Researcher: The target is an Immunity protein 35 domain-containing protein from Actinomycetes: MTQDELELDMRRLNLPTFAYSLGSDRDEAYCLTHEADGWHVYYSERGNRNSEEVFSTEAAACARLRERVLSDGAVRQWMSGHGNP

The starting binder is an antibody Fv: VH: QVQLQQWGAGLLKPSETLSLTCGVYGESIFIRSWSWVRQPPGKRLEWIGEITRSLDPYYHPSLKSRVTISLDMSKNQFSLNLTSVTAADTAVYFCARINSELSRALDPWGQGTLVTVSS VL: DIQMTQSPSFVSASVGDRVTITCRASQGISNHLAWYQQKPGKAPKLVIYAASNLHSGVPSRFSGSGSGTEFTLTISSLQPEDFATYYCQHGNGNYSFGQGTKLEIK

This is the structural model for those sequences.
């Protein structure tokens, strides 16, 4: 799974776009960035990186980001309470 | 274009509660984080606190016991309450958006409200 | 608590001059530093974010540099509209502002 494929998949699942960011940092969101030492997956909290994981492949990072967003309690509650804002 | 407009009472007596409201126009308040900042006359800007989209408030330690920042989702507004005011709380108060696309820089700002606490 | 210290506190300069304002953080803040311009009776306006990125609509004569603990804002050729007070701000976790630098016409 590439980043572009992940973006399409997240849209098909109707996930809240404020909960994640692909390619750049976004505060209060799960982020995926490609840096010199690999693909980083983390939660951005007030400008800090929480629970940061680094992957050697894009596919592993994309799968992990998807898993973290879908497993997030607030995201799951949002999804069960309504499909759109 | 996102715009912030603020209102509230500008003249208070000591021991009263400061109450200001900031209306958010052009975007849903729910998906962002929001801040209040104040500026005493002739002094530097002072951060008061913020409330995140997960509804977690964070306050400056010197104000934590007296300050509450709240969201009103139905009105697309957020507010500042500061209890037990004294003359030291006289300042221009600003609301601002924490802009995640600009590395948490504050943009845009509200127009400012001068709050004067009589002695 | 991260303390932000600006220097100088006051600059007297002429139109066309080059001005450099510095901001020092009490501990490393990477590039989490913004610069604001404020005119009397107005809200601050964002000039630079993430230490070196020019905010949309800000003239290219403004530039920012630095990382870690030392940062600069430079105005390469002052214009009449640039006379204002400038603030740096640390934006990671709890925010803090520098004391300001007032830029006045000579």
């Amino acid at each position: 799974m590439t980043q572009d494929e992940l973006e399409l998949d997240m849209r098909r699942l109707n996930l809240p776009t404020f909960a994640y960011s692909l390619g750049s940092d976004r505060d209060e969101a799960y982020c995926l960035t490609h840096e010199a030492d690999g693909w980083h997956v983390y939660y951005s909290e007030r400008g800090n990186r929480n629970s940061e994981e680094v992957f050697s492949t894009e596919a592993a990072a994309c799968a992990r980001l998807r898993e973290r967003v879908l497993s997030d309690g607030a995201v799951r509650q949002w999804m069960s309470g309504h499909g759109n804002p | 274009q996102v715009q912030l407009q603020q209102w509230g009472a500008g003249l208070l007596k000591p021991s009263e509660t400061l109450s200001l409201t900031c209306g958010v126009y052009g975007e849903s308040i729910f998906i962002r984080s929001w801040s209040w900042v104040r500026q005493p006359p002739g002094k530097r800007l002072e951060w008061i606190g913020e409330i995140t989209r997960s509804l977690d408030p964070y306050y400056h330690p010197s104000l934590k016991s007296r300050v509450t920042i709240s969201l009103d989702m139905s009105k697309n507004q957020f507010s500042l309450n500061l209890t037990s005011v004294t003359a030291a709380d006289t300042a221009v108060y600003f609301c601002a958006r924490i802009n995640s696309e600009l590395s948490r820089a504050l943009d845009p700002w509200g127009q400012g409200t001068l709050v004067t606490v009589s002695s | 608590d991260i303390q932000m210290t600006q220097s100088p506190s006051f600059v007297s300069a002429s139109v066309g001059d080059r001005v450099t304002i510095t901001c020092r953080a009490s501990q490393g803040i990477s590039n989490h530093l913004a610069w604001y311009q404020q005119k009397p009776g107005k809200a601050p306006k964002l000039v630079i974010y993430a230490a070196s990125n020019l905010h949309s609509g800000v003239p290219s004569r403004f530039s920012g540099s630095g990382s870690g603990t030392e940062f600069t804002l430079t105005i390469s050729s002052l214009q009449p509209e640039d006379f204002a007070t400038y603030y740096c701000q640390h934006g990671n976790g709890n925010y803090s502002f520098g004391q300001g630098t007032k830029l006045e016409i000579k």

Where do they meet?

Modeller: With each chain numbered sequentially, heavy F30 and I31 cover a helical patch formed by target F18 and W78. Heavy R53 and R104 engage target E28 and D27, respectively. Target R46, on a loop, is surrounded by heavy E50, Y58 and R104 and light G93 and N94. All structures and outcomes here are predicted, not measured.

Researcher: Would a variant with heavy R104F, light G91D and light N92E lose grip on the target?

Modeller: Yes, its predicted grip loosens. Originally, heavy R104 forms a salt bridge with target D27, light G91 grazes target R46, and light N92 hydrogen-bonds to target N48. The variant cannot be placed reliably, and no single mutation can take the blame.

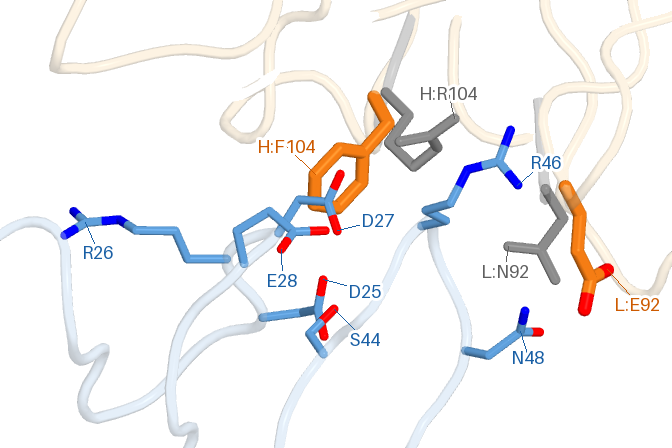
Heavy R104F and light N92E laid onto the earlier pose, with old side chains gray, new ones orange and target residues, including D27, R46 and N48, blue. Each close-up shows one of several predicted models, with close polar atoms joined by dashes; the text follows the consensus of the predictions, so the two can differ.

Researcher: Does heavy S54K improve binding?

Modeller: Yes, predicted binding improves greatly. In CDR-H2, serine only brushes target E28. Lysine forms a salt bridge with target D72, hydrogen-bonds to Y30 and lies against Y43. Its length and charge seem suited to reaching an acid past aromatic rings. Heavy F30 and I31 also gain packing, and heavy S33 gains a hydrogen bond to target E28. This becomes the current lead.

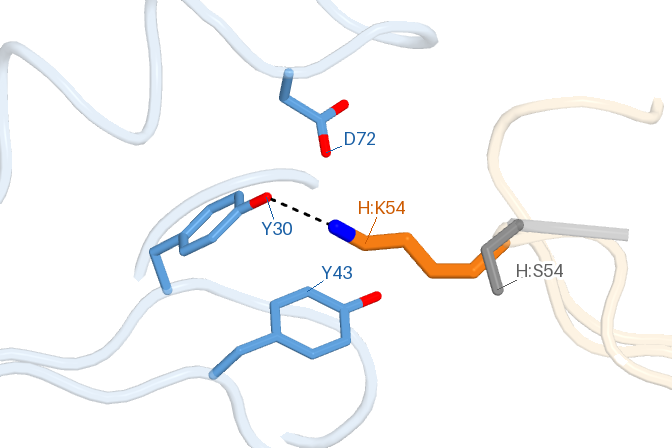
Heavy S54K by target Y30, Y43 and D72, with the old binder laid onto the new pose.

Researcher: What is the impact of light H32Y on binding strength?

Modeller: Computed strength is about the same. Histidine in CDR-L1 has no lasting target contact. Tyrosine reaches target G47, but light N92 stops packing there, so one contact may simply replace another. Histidine stays.

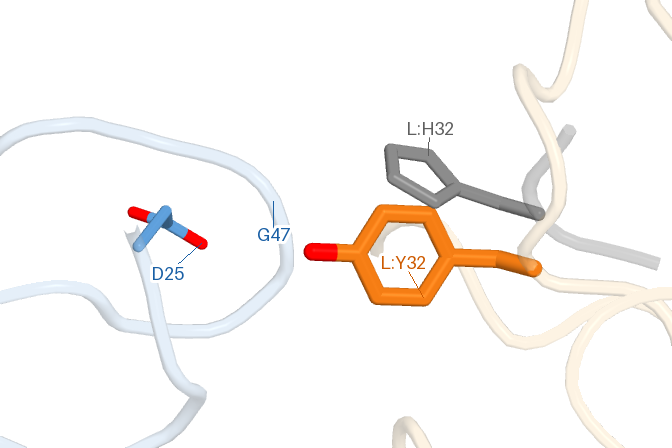
Light H32Y with target D25 and G47.

Researcher: Would combining heavy I31L, heavy R32W and light G93A loosen the grip?

Modeller: Yes, the modelled grip weakens. In CDR-H1, leucine keeps isoleucine's contact with target F18 but loses W78. Tryptophan removes a positive charge near target R26, yet hardly meets that residue. The light-chain alanine keeps glycine's backbone hydrogen bonds to target R46. Lost packing may outweigh the relieved repulsion, though the effects cannot be separated. None is kept.

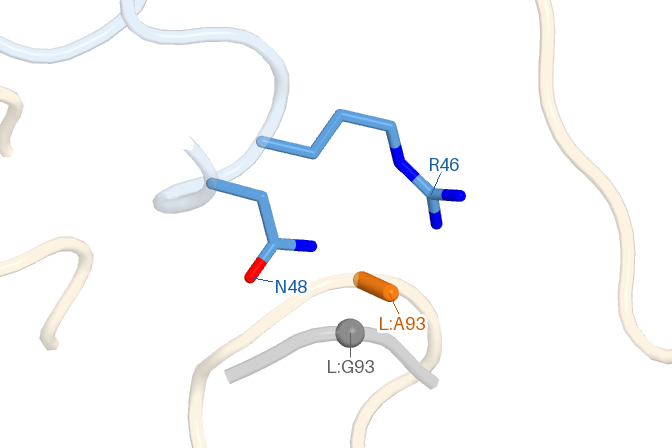
Light G93A with target R46 and N48.

Researcher: Does heavy K54M make for better binding?

Modeller: No, predicted binding is worse. Methionine still rests against target Y43 but loses the bonds to Y30 and D72. That suggests lysine's charged tip matters beyond its length, and the current lead keeps it.

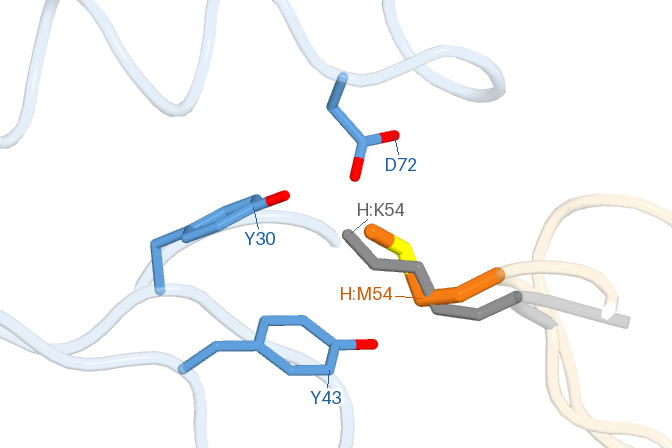
Heavy K54M with target Y30, Y43 and D72.

Researcher: How does heavy E101D affect binding strength?

Modeller: It is essentially unchanged in the prediction. Glutamate in CDR-H3 forms a salt bridge with target R26, which the shorter aspartate scarcely reaches. That bridge apparently adds little, and the mutation is not adopted.

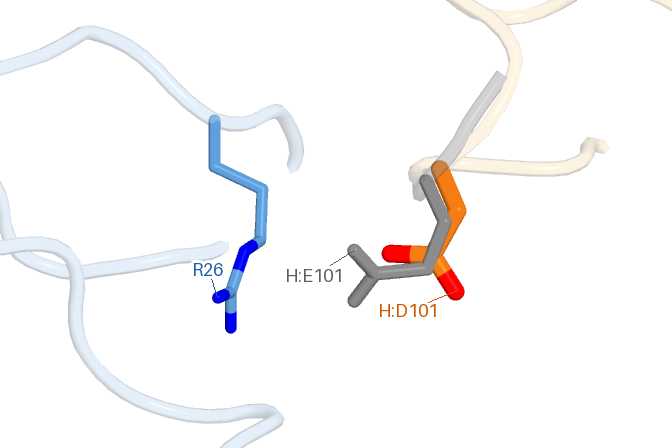
Heavy E101D with target R26.

Researcher: If the heavy S33M variant were made, would it lose grip?

Modeller: Yes, its grip is expected to loosen sharply. Serine's hydrogen bond to target E28 gives way to methionine packing against D27 and E28. Neighbouring contacts shift, with heavy I31 leaving target W78. A long nonpolar side chain probably crowds this acidic spot, so serine stays.

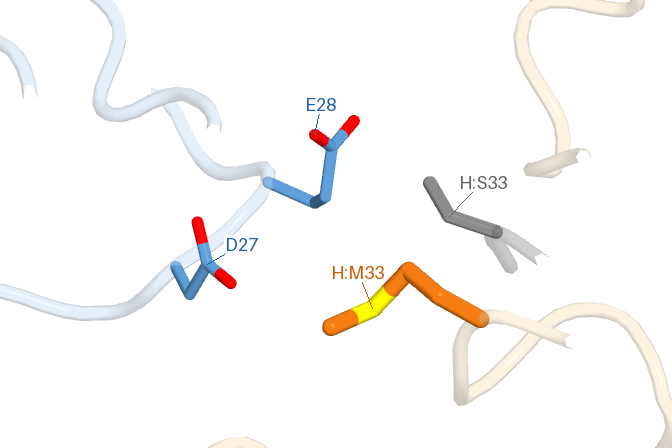
Heavy S33M with target D27 and E28.

Researcher: Is binding improved by heavy Y58P?

Modeller: No, computed binding is far worse. The CDR-H2 tyrosine lies against target R46, and aromatic rings pair well with arginine. Proline removes that surface and may distort the backbone, but the variant has no trustworthy pose to confirm this. Tyrosine is retained.

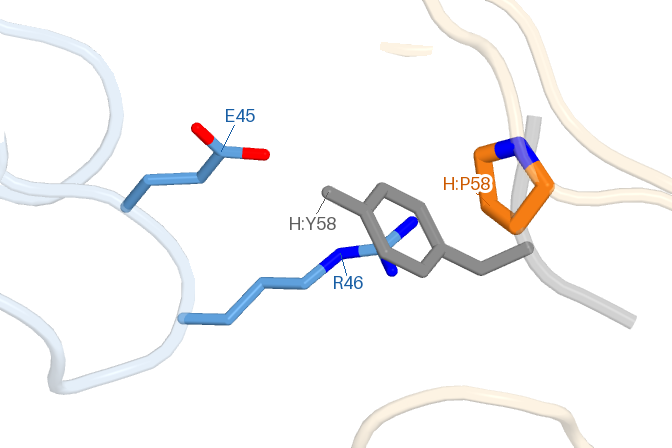
Heavy Y58P with target E45 and R46.

Researcher: What does light G93Y do to binding strength?

Modeller: Predicted strength decreases. Tyrosine preserves the CDR-L3 backbone hydrogen bonds to target R46 and adds packing and a hydrogen bond with N48. These contacts don't explain the decline; perhaps the loop prefers glycine's flexibility. The current lead stands.

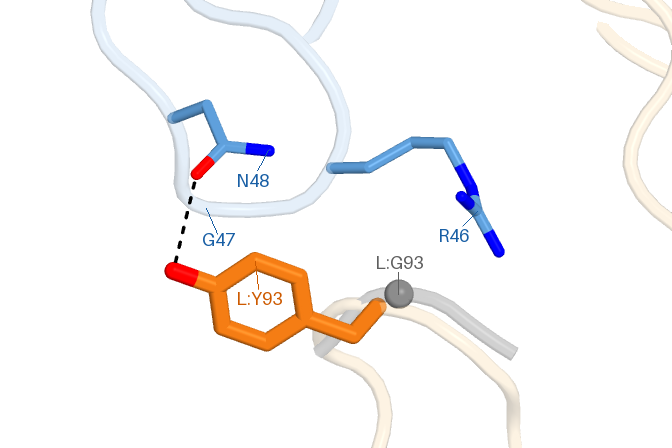
Light G93Y with target R46, G47 and N48.

Researcher: Would heavy R53N cost the binder some grip?

Modeller: Yes, the modelled loss is large. In the current lead, this CDR-H2 arginine lies against target F18, hydrogen-bonds to Y43 and the E28 backbone, and forms a salt bridge with D72. Asparagine only skims E28, while heavy F30 loses target A74 and Q77. A short, neutral side chain seems unable to tie these surfaces together, so arginine remains.

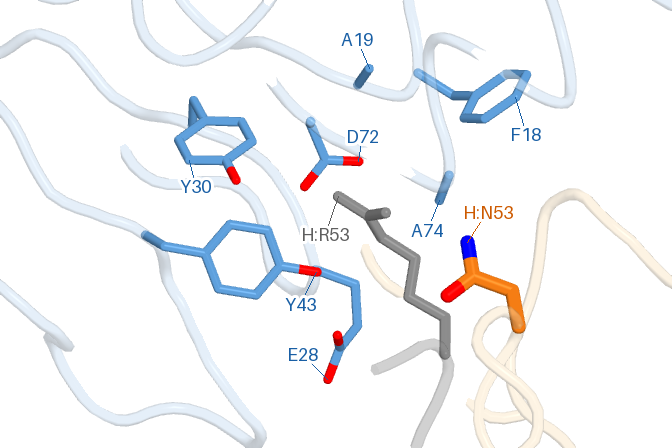
Heavy R53N among target residues including F18, E28, Y43 and D72.

Researcher: Does heavy R104P help binding?

Modeller: No, it makes predicted binding much worse and is discarded. The CDR-H3 arginine pairs with target D27 and packs against R46 despite their like charges. Proline lacks that charge and reach and could reshape the loop, though its placement is too uncertain to assign contacts.

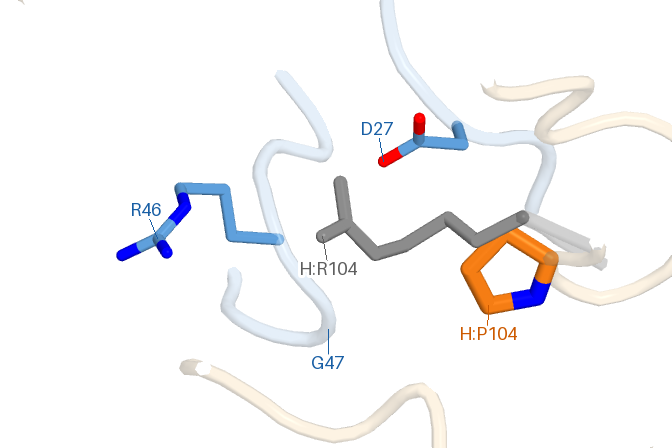
Heavy R104P laid onto the earlier pose by target D27, R46 and G47.

Researcher: What effect does heavy S33P have on binding strength?

Modeller: Computed strength falls steeply. Proline touches target E28 without serine's hydrogen bond. Among other shifts, heavy I31 loses target W78 and heavy R53 loses its packing against target Y43, just as with methionine. Both replacements appear to disturb their neighbours, and serine is kept.

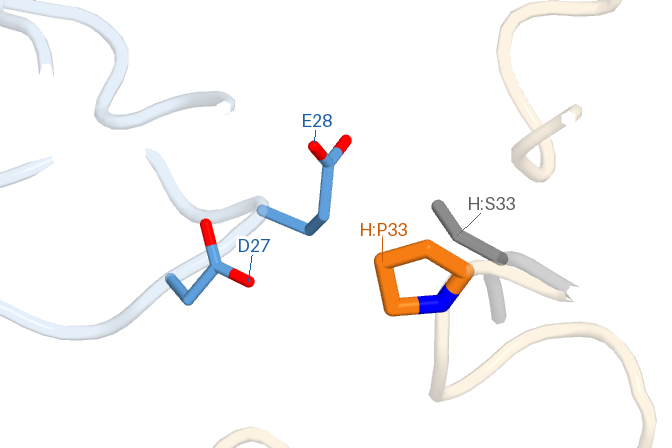
Heavy S33P with target D27 and E28.

Researcher: Would the heavy R104Y variant hold the target less tightly?

Modeller: Yes, far less tightly in the prediction, and no dependable pose emerges. Tyrosine is large but cannot replace the salt bridge to target D27. Together with proline and the phenylalanine-containing variant, this suggests a need for arginine's charge and flexible reach. The current lead is unchanged.

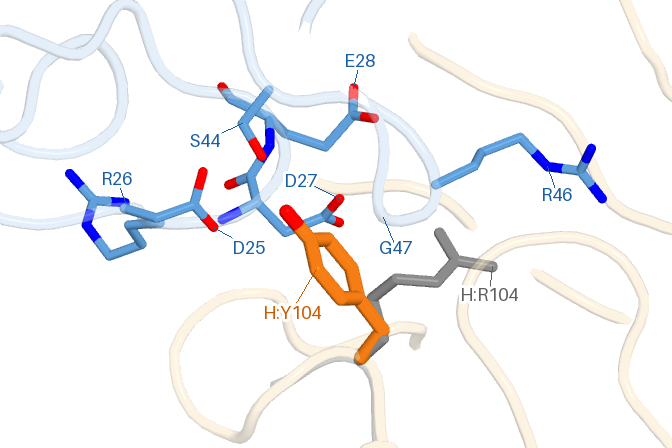
Heavy R104Y laid onto the earlier pose among target residues including D27, E28 and R46.

Researcher: Does heavy E101Y improve binding?

Modeller: Yes, modelled binding improves. Tyrosine trades the salt bridge with target R26 for packing against it, plausibly a cation–π interaction, and heavy S100 gains hydrogen bonds to target D27. Heavy S33 loses its bond to target E28, so that bond looks dispensable. This variant, which also carries heavy S54K, becomes the current lead.

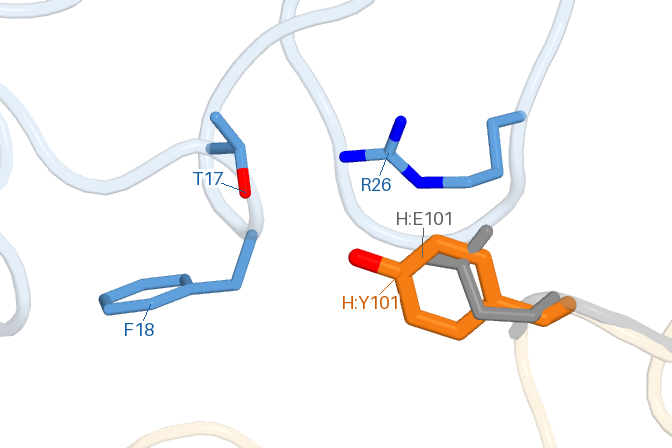
Heavy E101Y with target T17, F18 and R26.

Researcher: What is the combined impact of heavy S28P, heavy I29A and light N94D?

Modeller: Predicted binding strength increases, and all three are kept. Heavy P28 meets target W78, whereas serine has no stable contact. Heavy position 29 makes no lasting contact either way. Light D94 turns a hydrogen bond with target R46 into a salt bridge. Nearby, light N92 gains a backbone hydrogen bond to target G47 as light G93 loses its own to target R46. The new packing and charge pairing could both help, but neither is isolated.

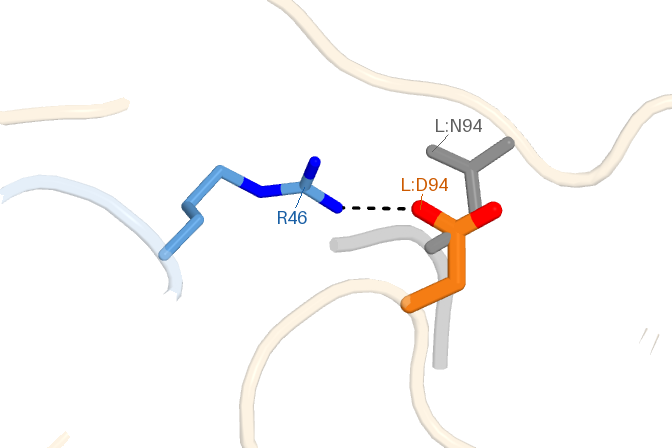
Light N94D with target R46.

Researcher: Which design is best overall?

Modeller: The one carrying heavy S28P, I29A, S54K and E101Y with light N94D. It has a confidently modelled interface and is predicted to bind far better than the start: VH: QVQLQQWGAGLLKPSETLSLTCGVYGEPAFIRSWSWVRQPPGKRLEWIGEITRKLDPYYHPSLKSRVTISLDMSKNQFSLNLTSVTAADTAVYFCARINSYLSRALDPWGQGTLVTVSS VL: DIQMTQSPSFVSASVGDRVTITCRASQGISNHLAWYQQKPGKAPKLVIYAASNLHSGVPSRFSGSGSGTEFTLTISSLQPEDFATYYCQHGNGDYSFGQGTKLEIK

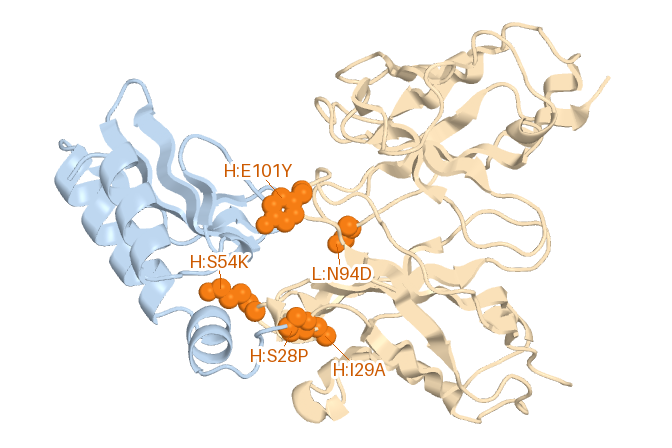
The final complex, with the target pale blue, the binder pale orange and side chains that differ from the start as orange spheres.

Researcher: What does this target want from a binder?

Modeller: The predictions favor long, positive side chains facing its acids: heavy R53 and K54 at target D72, and heavy R104 at target D27. Its arginines suit aromatic partners, heavy Y101 for target R26 and heavy Y58 for target R46, which also takes salt bridges from heavy E50 and light D94. Nonpolar heavy P28, F30 and I31 cover the patch around target F18 and W78.

They also favor keeping serine at heavy 33 and glycine at light 93, where extra bulk brings contacts but weaker predicted binding. They argue against proline at heavy 33, 58 or 104, and against neutral replacements at heavy 53, 54 or 104.